The site on this target poses a mixed chemical problem. Helices present greasy patches of isoleucine, valine, phenylalanine and methionine, but lysines stand among them, and an asparagine and an aspartate lie close to the middle. A binder has to cover the nonpolar surface without leaving those charged and polar groups poorly matched. The target is a DUF600 family protein from Staphylococcus, and the sequence shown may be only one domain of it. The structures and the binding effects described here are all computed, not measured; they are plausible, but they remain predictions.

Target sequence: MFDKIFRKKPDASESQNKNENYIYSSNSKLTPDEAQHYWEKMAQKLIVGVINSVDYTAERIFILISFDEKDPTIDIFFQMNGQLRMWNDLDNEAHKKVISNSIVTQAPNMVKQINCIYNSVDMTRLAYSQVQYEFESKAWYLHDITEDSIEAQLEKAPAFLKWFDDVSKSIDTLSLDGKHKITWGPFKPEY

The binder is a 65-residue miniprotein, mostly strands with one short helix.

Starting binder sequence: MKARVRTSNGYVYDLEELPDGGFNVKFYKKGDPEPLMDFDQFDLDDPDSLEFLLNGREYEVEIED

This is the structural model for those sequences.
Amino acid sequence: MFDKIFRKKPDASESQNKNENYIYSSNSKLTPDEAQHYWEKMAQKLIVGVINSVDYTAERIFILISFDEKDPTIDIFFQMNGQLRMWNDLDNEAHKKVISNSIVTQAPNMVKQINCIYNSVDMTRLAYSQVQYEFESKAWYLHDITEDSIEAQLEKAPAFLKWFDDVSKSIDTLSLDGKHKITWGPFKPEY
Amino acid sequence: MKARVRTSNGYVYDLEELPDGGFNVKFYKKGDPEPLMDFDQFDLDDPDSLEFLLNGREYEVEIED
Repeated sequence: MFDKIFRKKPDASESQNKNENYIYSSNSKLTPDEAQHYWEKMAQKLIVGVINSVDYTAERIFILISFDEKDPTIDIFFQMNGQLRMWNDLDNEAHKKVISNSIVTQAPNMVKQINCIYNSVDMTRLAYSQVQYEFESKAWYLHDITEDSIEAQLEKAPAFLKWFDDVSKSIDTLSLDGKHKITWGPFKPEY
Repeated sequence: MKARVRTSNGYVYDLEELPDGGFNVKFYKKGDPEPLMDFDQFDLDDPDSLEFLLNGREYEVEIED
């Protein structure tokens, strides 16, 4: 099992198994709870990839996924040295290059997989999802926005910038257990 | 069955195959006793899923039986 999975990347002639994605062929028997669990595991894989991209130089990670098949995107900002930075504004060019080439480019495939799985079990699709990670506590948080919610109508770019601004205003705020106060911007209004 | 993957940039993935099928995955920064992320039921048959986790990093694999 592991030997088959961990072989070195060969030349292009050995990419045949890539076209036989078992996820697509095996998903017809999932339950809705299993489909949701699959998405949660994909979100964890995304967090791991983003952590690896910045080499432990961030304090918090903030991710917005748009599930719009016409324009699927992954947008990211970080807290680094107590300041917020969009991923494309990072000073470290190597970090930007890894994020661009290895994370952001995965949005079409990830969105396609999750939408396919949700459709296969007649679940309402996601419009957006938000992920947060705290390095100190090693805690992560997920907030899903379904297509039938009012927040699904938010315009992506202004909503993302508003979330960034809301986090900036709350950067020093802690909950009663010493963790950062979790805020989701316009995707989860506080009243 | 267990495997340990060490990436060139100092991360470690400990993989354990579960009896019922599926895998436990523990993701560490080298030298940190606490996982940065810990999750179950990772699909390792998809090469793009592994490449996504490893971010195109070079790695070494140690397999235990």

In the starting model, the binder's Phe27 packed on target Val48 and Ile51, and its neighbor Met37 reached Val48, Ile47, Gln44, Tyr133 and Trp140. Binder Asn9, Tyr11 and Arg57 handled the polar ground around target Asn52 and Asp55. Each round below was compared with the running best at that point.

The first round combined two substitutions on the binder's strands, phenylalanine 27 to serine and leucine 36 to aspartate. The pair was strongly disfavored by the calculation, and the running best stayed as it was. Phe27 had covered target Val48 and Ile51, while Leu36 had packed on target Tyr56 and Lys138 and made a backbone hydrogen bond to Tyr133. With both changed, the model no longer placed the binder reliably. Two nonpolar side chains had become polar or charged, which probably cost hydrophobic contact, but the round cannot divide the blame between them.

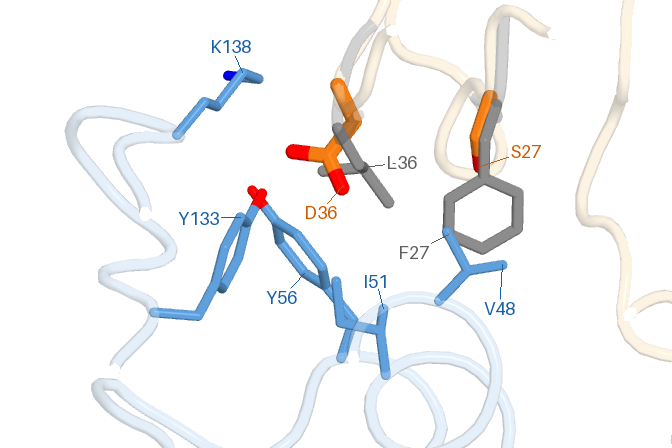
Binder leucine 36 to aspartate and phenylalanine 27 to serine, laid onto the earlier design's pose, with the old side chains in gray, the new ones in orange and target residues Val48, Ile51, Tyr56, Tyr133 and Lys138 in blue. Throughout, dashed lines are the polar contacts of just the one model drawn; the text goes by what most predictions agree on, which may be fewer bonds.

The second round changed tyrosine 11 to phenylalanine, on strand 2 of the binder. It was expected to enhance affinity and became the new running best. Tyr11 had hydrogen-bonded to the backbone of target Ile51 and Tyr56 while packing on Ile51, Asn52 and Asp55. Phe11 lost those hydrogen bonds but kept the packing and added Tyr56. One inference is that the hydroxyl's hydrogen bonds did not repay the cost of stripping water from it.

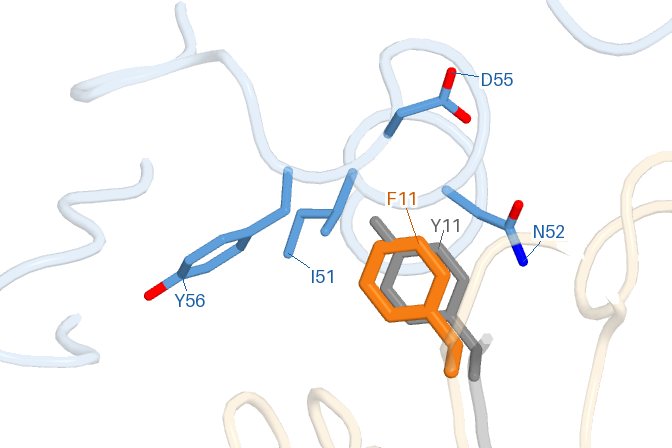
Binder tyrosine 11 to phenylalanine, with target residues Ile51, Asn52, Asp55 and Tyr56.

Round three put tyrosine back at position 11 and also changed serine 49 to alanine, in the binder's helix. Together these were strongly disfavored, and neither was kept. Phe11 had packed on target Ile51, Asn52, Asp55 and Tyr56, and Ser49 had hydrogen-bonded to target Lys45; the new model gave no dependable placement. The starting design had carried Tyr11 and still docked convincingly, so the reversion alone seems an incomplete explanation. Alanine cannot make the serine's side-chain hydrogen bond, which may have mattered, though it was never tested by itself.

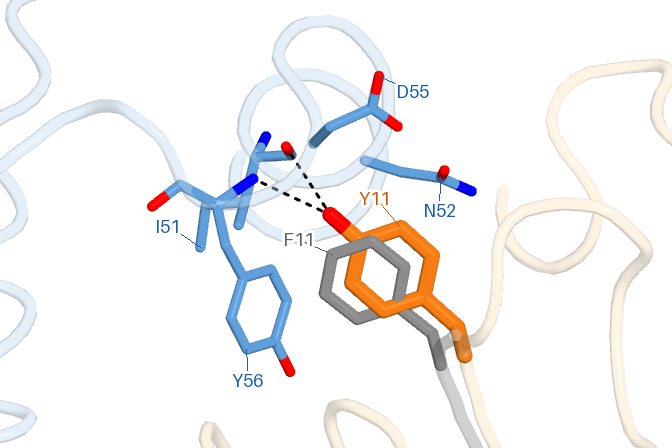
Binder phenylalanine 11 to tyrosine, with target residues Ile51, Asn52, Asp55 and Tyr56.

In the fourth round, asparagine 9 to serine, in a binder loop, was predicted to reduce affinity by a large margin, and Asn9 was retained. Asn9 had hydrogen-bonded to both the backbone and side chain of target Asn52, and to Asp55. Ser9 made only marginal contact with Asp55. Serine is polar too, but it is shorter and lacks the amide, so it probably could not replace that set of bonds.

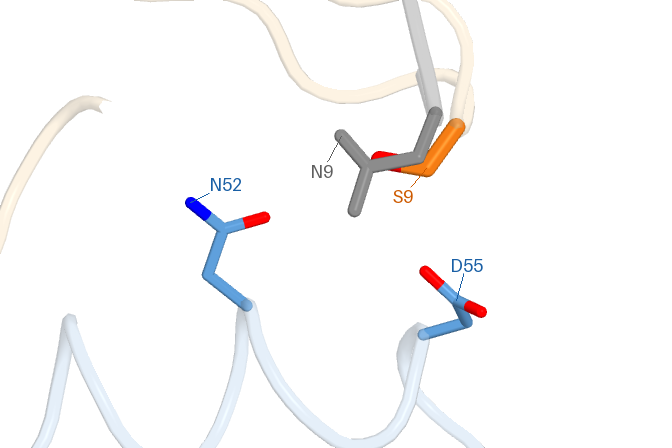
Binder asparagine 9 to serine, with target residues Asn52 and Asp55.

The fifth round returned to strand 4 of the binder with leucine 36 to valine, this time alone. The calculation strongly disfavored it, and Leu36 remained. Val36 still packed on target Tyr56, and the backbone hydrogen bond to Tyr133 survived, but the contact with Lys138 was gone. Valine is one carbon shorter than leucine, so lost reach is a likely part of the cost, even though a new salt bridge formed elsewhere, between binder Asp40 and target Lys41.

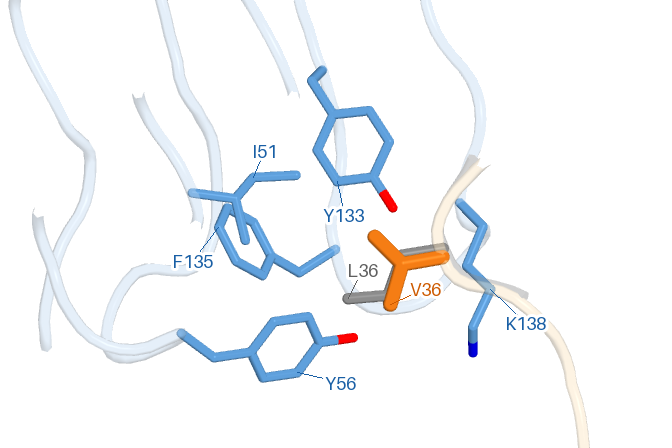
Binder leucine 36 to valine, with target residues Ile51, Tyr56, Tyr133, Phe135 and Lys138.

Round six made two substitutions in the loop before the binder's helix, phenylalanine 42 to proline and aspartate 46 to serine. The combination was favored by the calculation, and both changes were carried forward. Phe42 had packed on target Tyr38; Pro42 kept that contact and added Lys41. Asp46 had no lasting contact with the target, and Ser46 only grazed Asn21, Tyr22 and Ile23. Proline restricts the backbone, which may have steadied the loop, but the benefit belongs to the pair until each is tried separately.

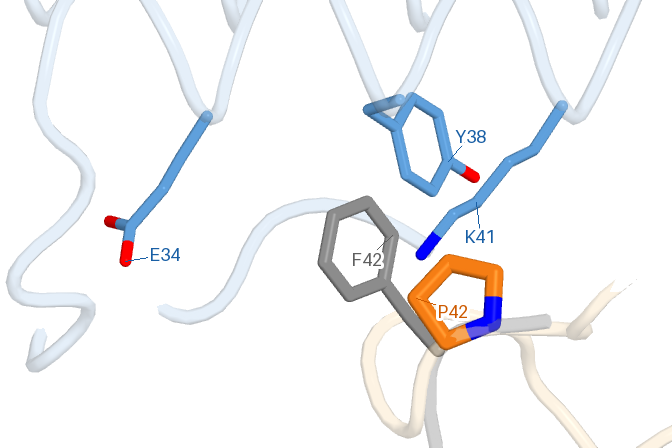
Binder phenylalanine 42 to proline, with target residues Glu34, Tyr38 and Lys41.

Next, in round seven, two other loop prolines were replaced, proline 35 by aspartate and proline 47 by serine. This was expected to reduce affinity severely, and both prolines stayed. Neither had done much at the interface: Pro35 lightly touched target Lys138, and Pro47 had no steady partner. Yet the binder could no longer be placed with confidence. Lost contacts therefore explain little; a looser backbone is a reasonable suspicion, with the two changes inseparable.

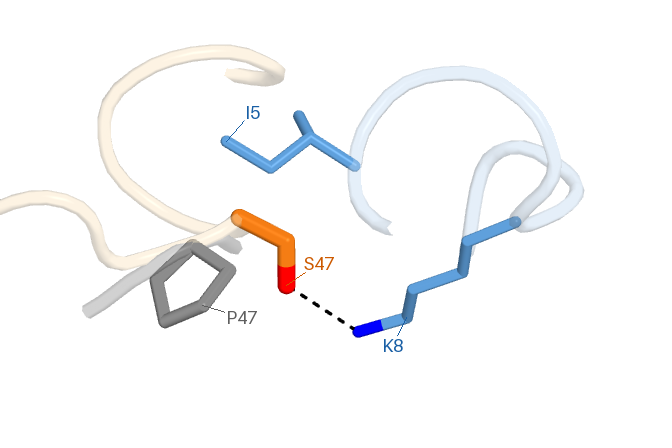
Binder proline 47 to serine, with target residues Ile5 and Lys8.

Round eight tried glutamine 41 to aspartate, in the loop after strand 4 of the binder. The calculation called it essentially neutral, and Gln41 was kept. Gln41 had packed on target Lys45; Asp41 did the same and added a salt bridge. Opposite charges suit each other, but the whole pose shifted, and binder Met1, Ala3 and Val5 lost their packing on target Phe2 and Phe6. Those losses may have offset the new bridge.

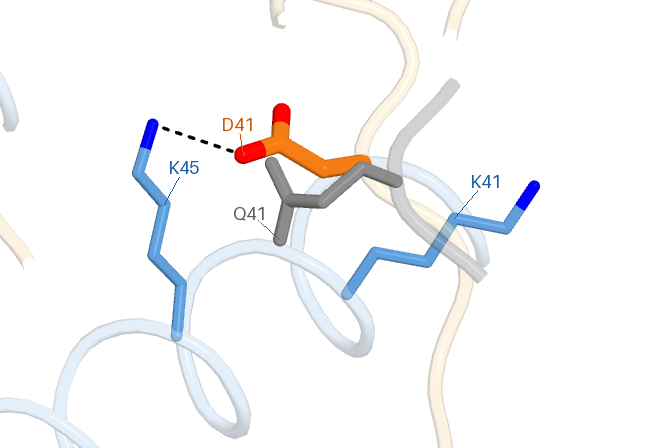
Binder glutamine 41 to aspartate, with target residues Lys41 and Lys45.

The ninth round took up position 27 by itself, changing phenylalanine to methionine. It was disfavored by the calculation, plainly though not drastically, and Phe27 stayed. Met27 still packed on target Val48 and Ile51 and even gained Asn52, so the local contacts do not account for the result. The pose moved, and binder Met1, Leu15 and Glu17 lost contacts with target Phe2 or Phe6. Methionine is nonpolar but flexible and not aromatic, which may make it a poorer anchor here.

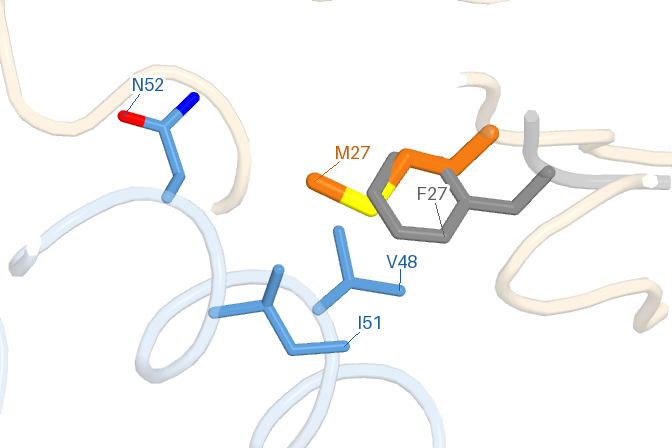
Binder phenylalanine 27 to methionine, with target residues Val48, Ile51 and Asn52.

In round ten, asparagine 55 to valine, in the loop after the binder's helix, was expected to enhance affinity, and it joined the running best. Asn55 had hydrogen-bonded through its side chain to the backbone of target Gly49, while packing on Gly49, Asn52, Val98 and Ser102. Val55 gave up that hydrogen bond but preserved all the packing and the backbone hydrogen bond to Ser102. A nonpolar side chain probably suits this partly greasy pocket better than an amide.

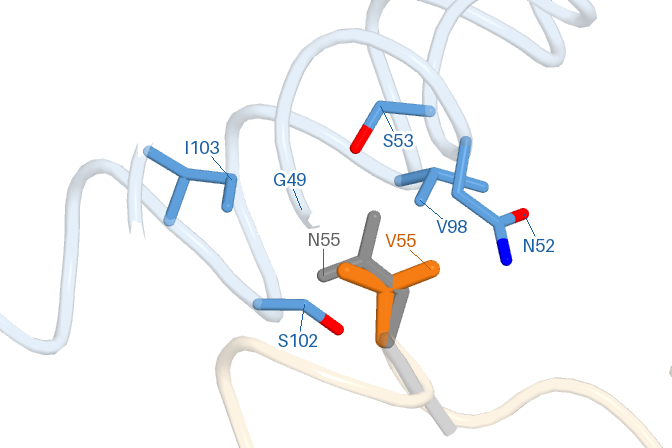
Binder asparagine 55 to valine, with target residues Gly49, Asn52, Ser53, Val98, Ser102 and Ile103.

Round eleven repeated glutamine 41 to aspartate on the updated design. Again the predicted effect was close to nil, and Gln41 remained. It had hydrogen-bonded to target Lys45 and packed on it; Asp41 offered a salt bridge to the same lysine instead. Exchanging one polar interaction for another probably left the balance about even, as the matching result in the earlier background suggests.

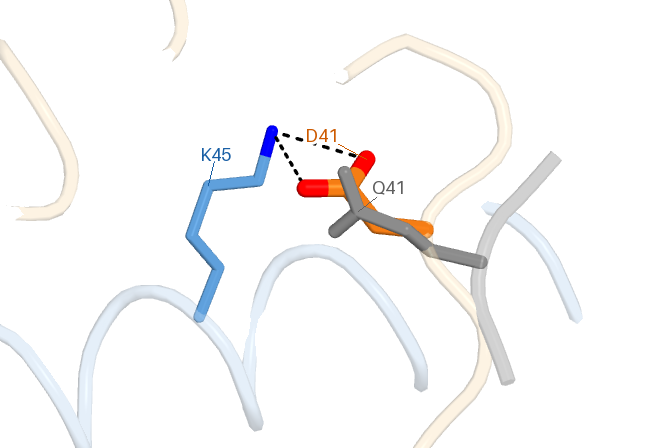
Binder glutamine 41 to aspartate in the updated design, with target residue Lys45.

The twelfth round paired valine 55 to methionine with arginine 57 to tyrosine, close together near the start of the binder's last strand. The pair was strongly disfavored, and neither was adopted. Met55 kept target Gly49, Asn52 and Ser102 and gained Ile103, but lost Val98 and the backbone hydrogen bond to Ser102. Arg57 had formed a salt bridge with target Asp55 and hydrogen bonds to Asn52; Tyr57 merely brushed Asn52 and Val98. Losing the positive charge opposite an aspartate is a likely contributor, though the share owed to Met55 is unknown.

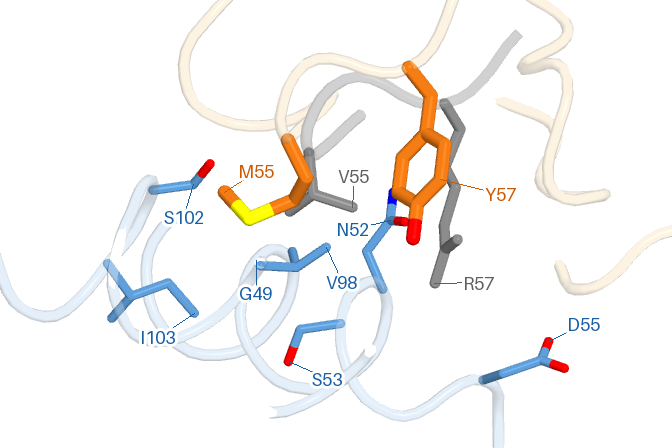
Binder valine 55 to methionine and arginine 57 to tyrosine, with target residues Gly49, Asn52, Ser53, Asp55, Val98, Ser102 and Ile103.

Round thirteen changed aspartate 40 to tryptophan, at the end of strand 4, and phenylalanine 52 to threonine, in the binder's helix. Overall the calculation saw no real difference, and neither was kept. Residue 40 hardly met target Lys41 either way. Phe52 had packed on target Met42, Lys45, Leu46, Ile103, Gln106 and Met110; Thr52 retained only Gln106 and gained a hydrogen bond to Lys45. So much lost packing would ordinarily look costly, and the contacts do not explain why the pair came out even.

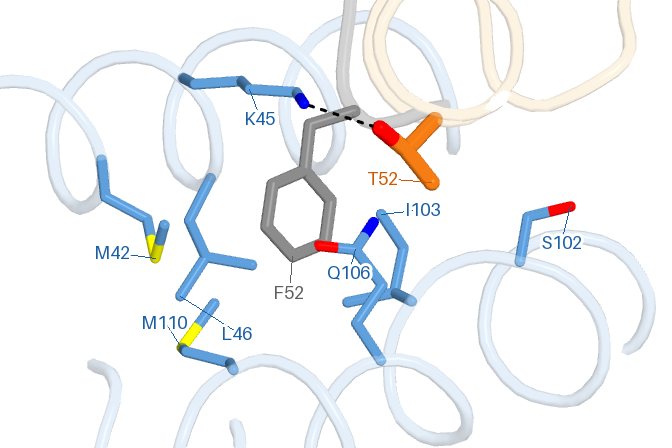
Binder phenylalanine 52 to threonine, with target residues Met42, Lys45, Leu46, Ser102, Ile103, Gln106 and Met110.

The fourteenth round, phenylalanine 39 to leucine on strand 4 of the binder, was favored by the calculation and became the running best. Leu39 packed on the same target residues as Phe39 had: Gln44, Lys45 and Val48. The contacts at this position therefore give no clear reason for the gain. Nearby, binder Asp43 picked up a hydrogen bond to target Tyr38, while Gln41 let go of Lys45. A smaller nonpolar side chain was evidently enough here.

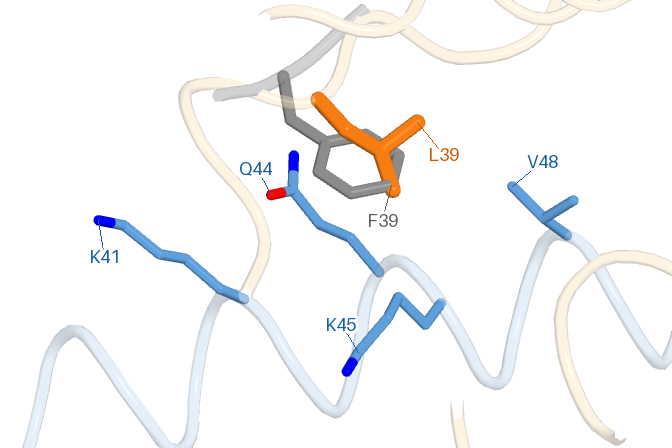
Binder phenylalanine 39 to leucine, with target residues Lys41, Gln44, Lys45 and Val48.

Round fifteen changed methionine 37 to threonine, also on strand 4. A large loss of affinity was predicted, and Met37 stayed. It had packed on target Gln44, Ile47, Val48, Tyr133 and Trp140, bridging helix and strand; with threonine, the model found no trustworthy placement. Threonine is shorter and more polar, so it probably could not fill this broad nonpolar contact.

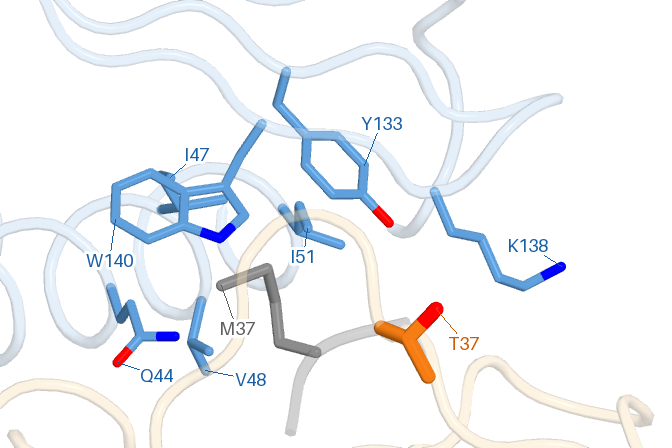
Binder methionine 37 to threonine, laid onto the earlier design's pose, with target residues Gln44, Ile47, Val48, Ile51, Tyr133, Lys138 and Trp140.

Round sixteen revisited the binder's helix with phenylalanine 52 to tryptophan. It was disfavored, to a moderate degree, and Phe52 was retained. Trp52 held on to target Lys45 and Gln106 but lost Met42, Leu46, Ile103 and Met110, along with the backbone hydrogen bond to Gly49. The bulkier ring system probably did not fit where phenylalanine had.

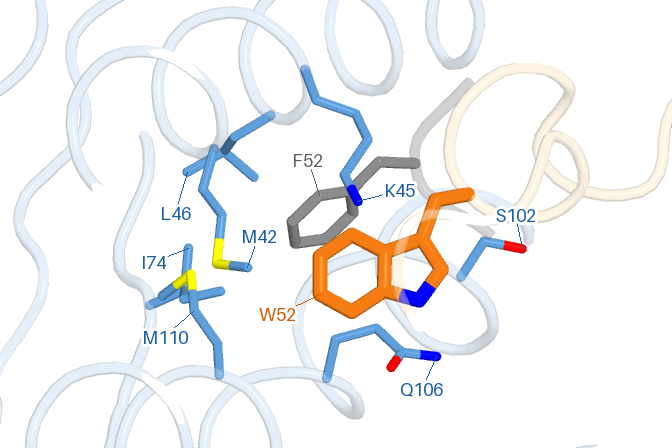
Binder phenylalanine 52 to tryptophan, with target residues Met42, Lys45, Leu46, Ile74, Ser102, Gln106 and Met110.

The overall best was thus the design from round fourteen, carrying Phe11, Leu39, Pro42, Ser46 and Val55. The calculation favored it strongly over the starting design.

Final binder sequence: MKARVRTSNGFVYDLEELPDGGFNVKFYKKGDPEPLMDLDQPDLDSPDSLEFLLVGREYEVEIED

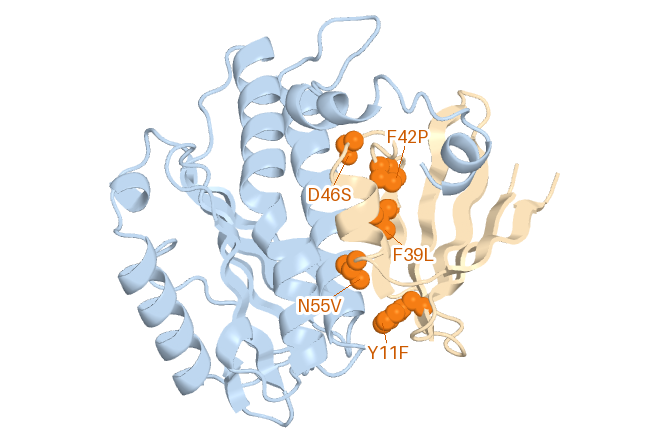
The whole final complex, with the target in pale blue, the binder in pale orange and the side chains that differ from the start as orange spheres.

For this target, the predictions favor a nonpolar core on the binder's central strands. Position 37 needs a long, nonpolar side chain such as methionine, and position 36 favors leucine over the shorter valine. Phenylalanine is preferred to methionine at 27, and to tyrosine at 11, although the return to tyrosine was tested only alongside the loss of Ser49. Leucine serves better than phenylalanine at 39, and valine better than asparagine at 55.

Around that core, specific polar groups matter. Asparagine at 9 is strongly preferred to serine opposite target Asn52 and Asp55, and arginine at 57 looks valuable beside the same pair, though its replacement was tested only together with a change at 55. Either glutamine or aspartate will do at 41, facing target Lys45. At 52, phenylalanine is preferred to tryptophan, while threonine came out even only in company with a change at 40.

What to avoid is shortening the side chains that reach across the site, or trading their nonpolar surface for polarity. Replacing the prolines at 35 and 47 together is also best avoided, even though they touch little, whereas proline at 42 is supported only in combination with serine at 46.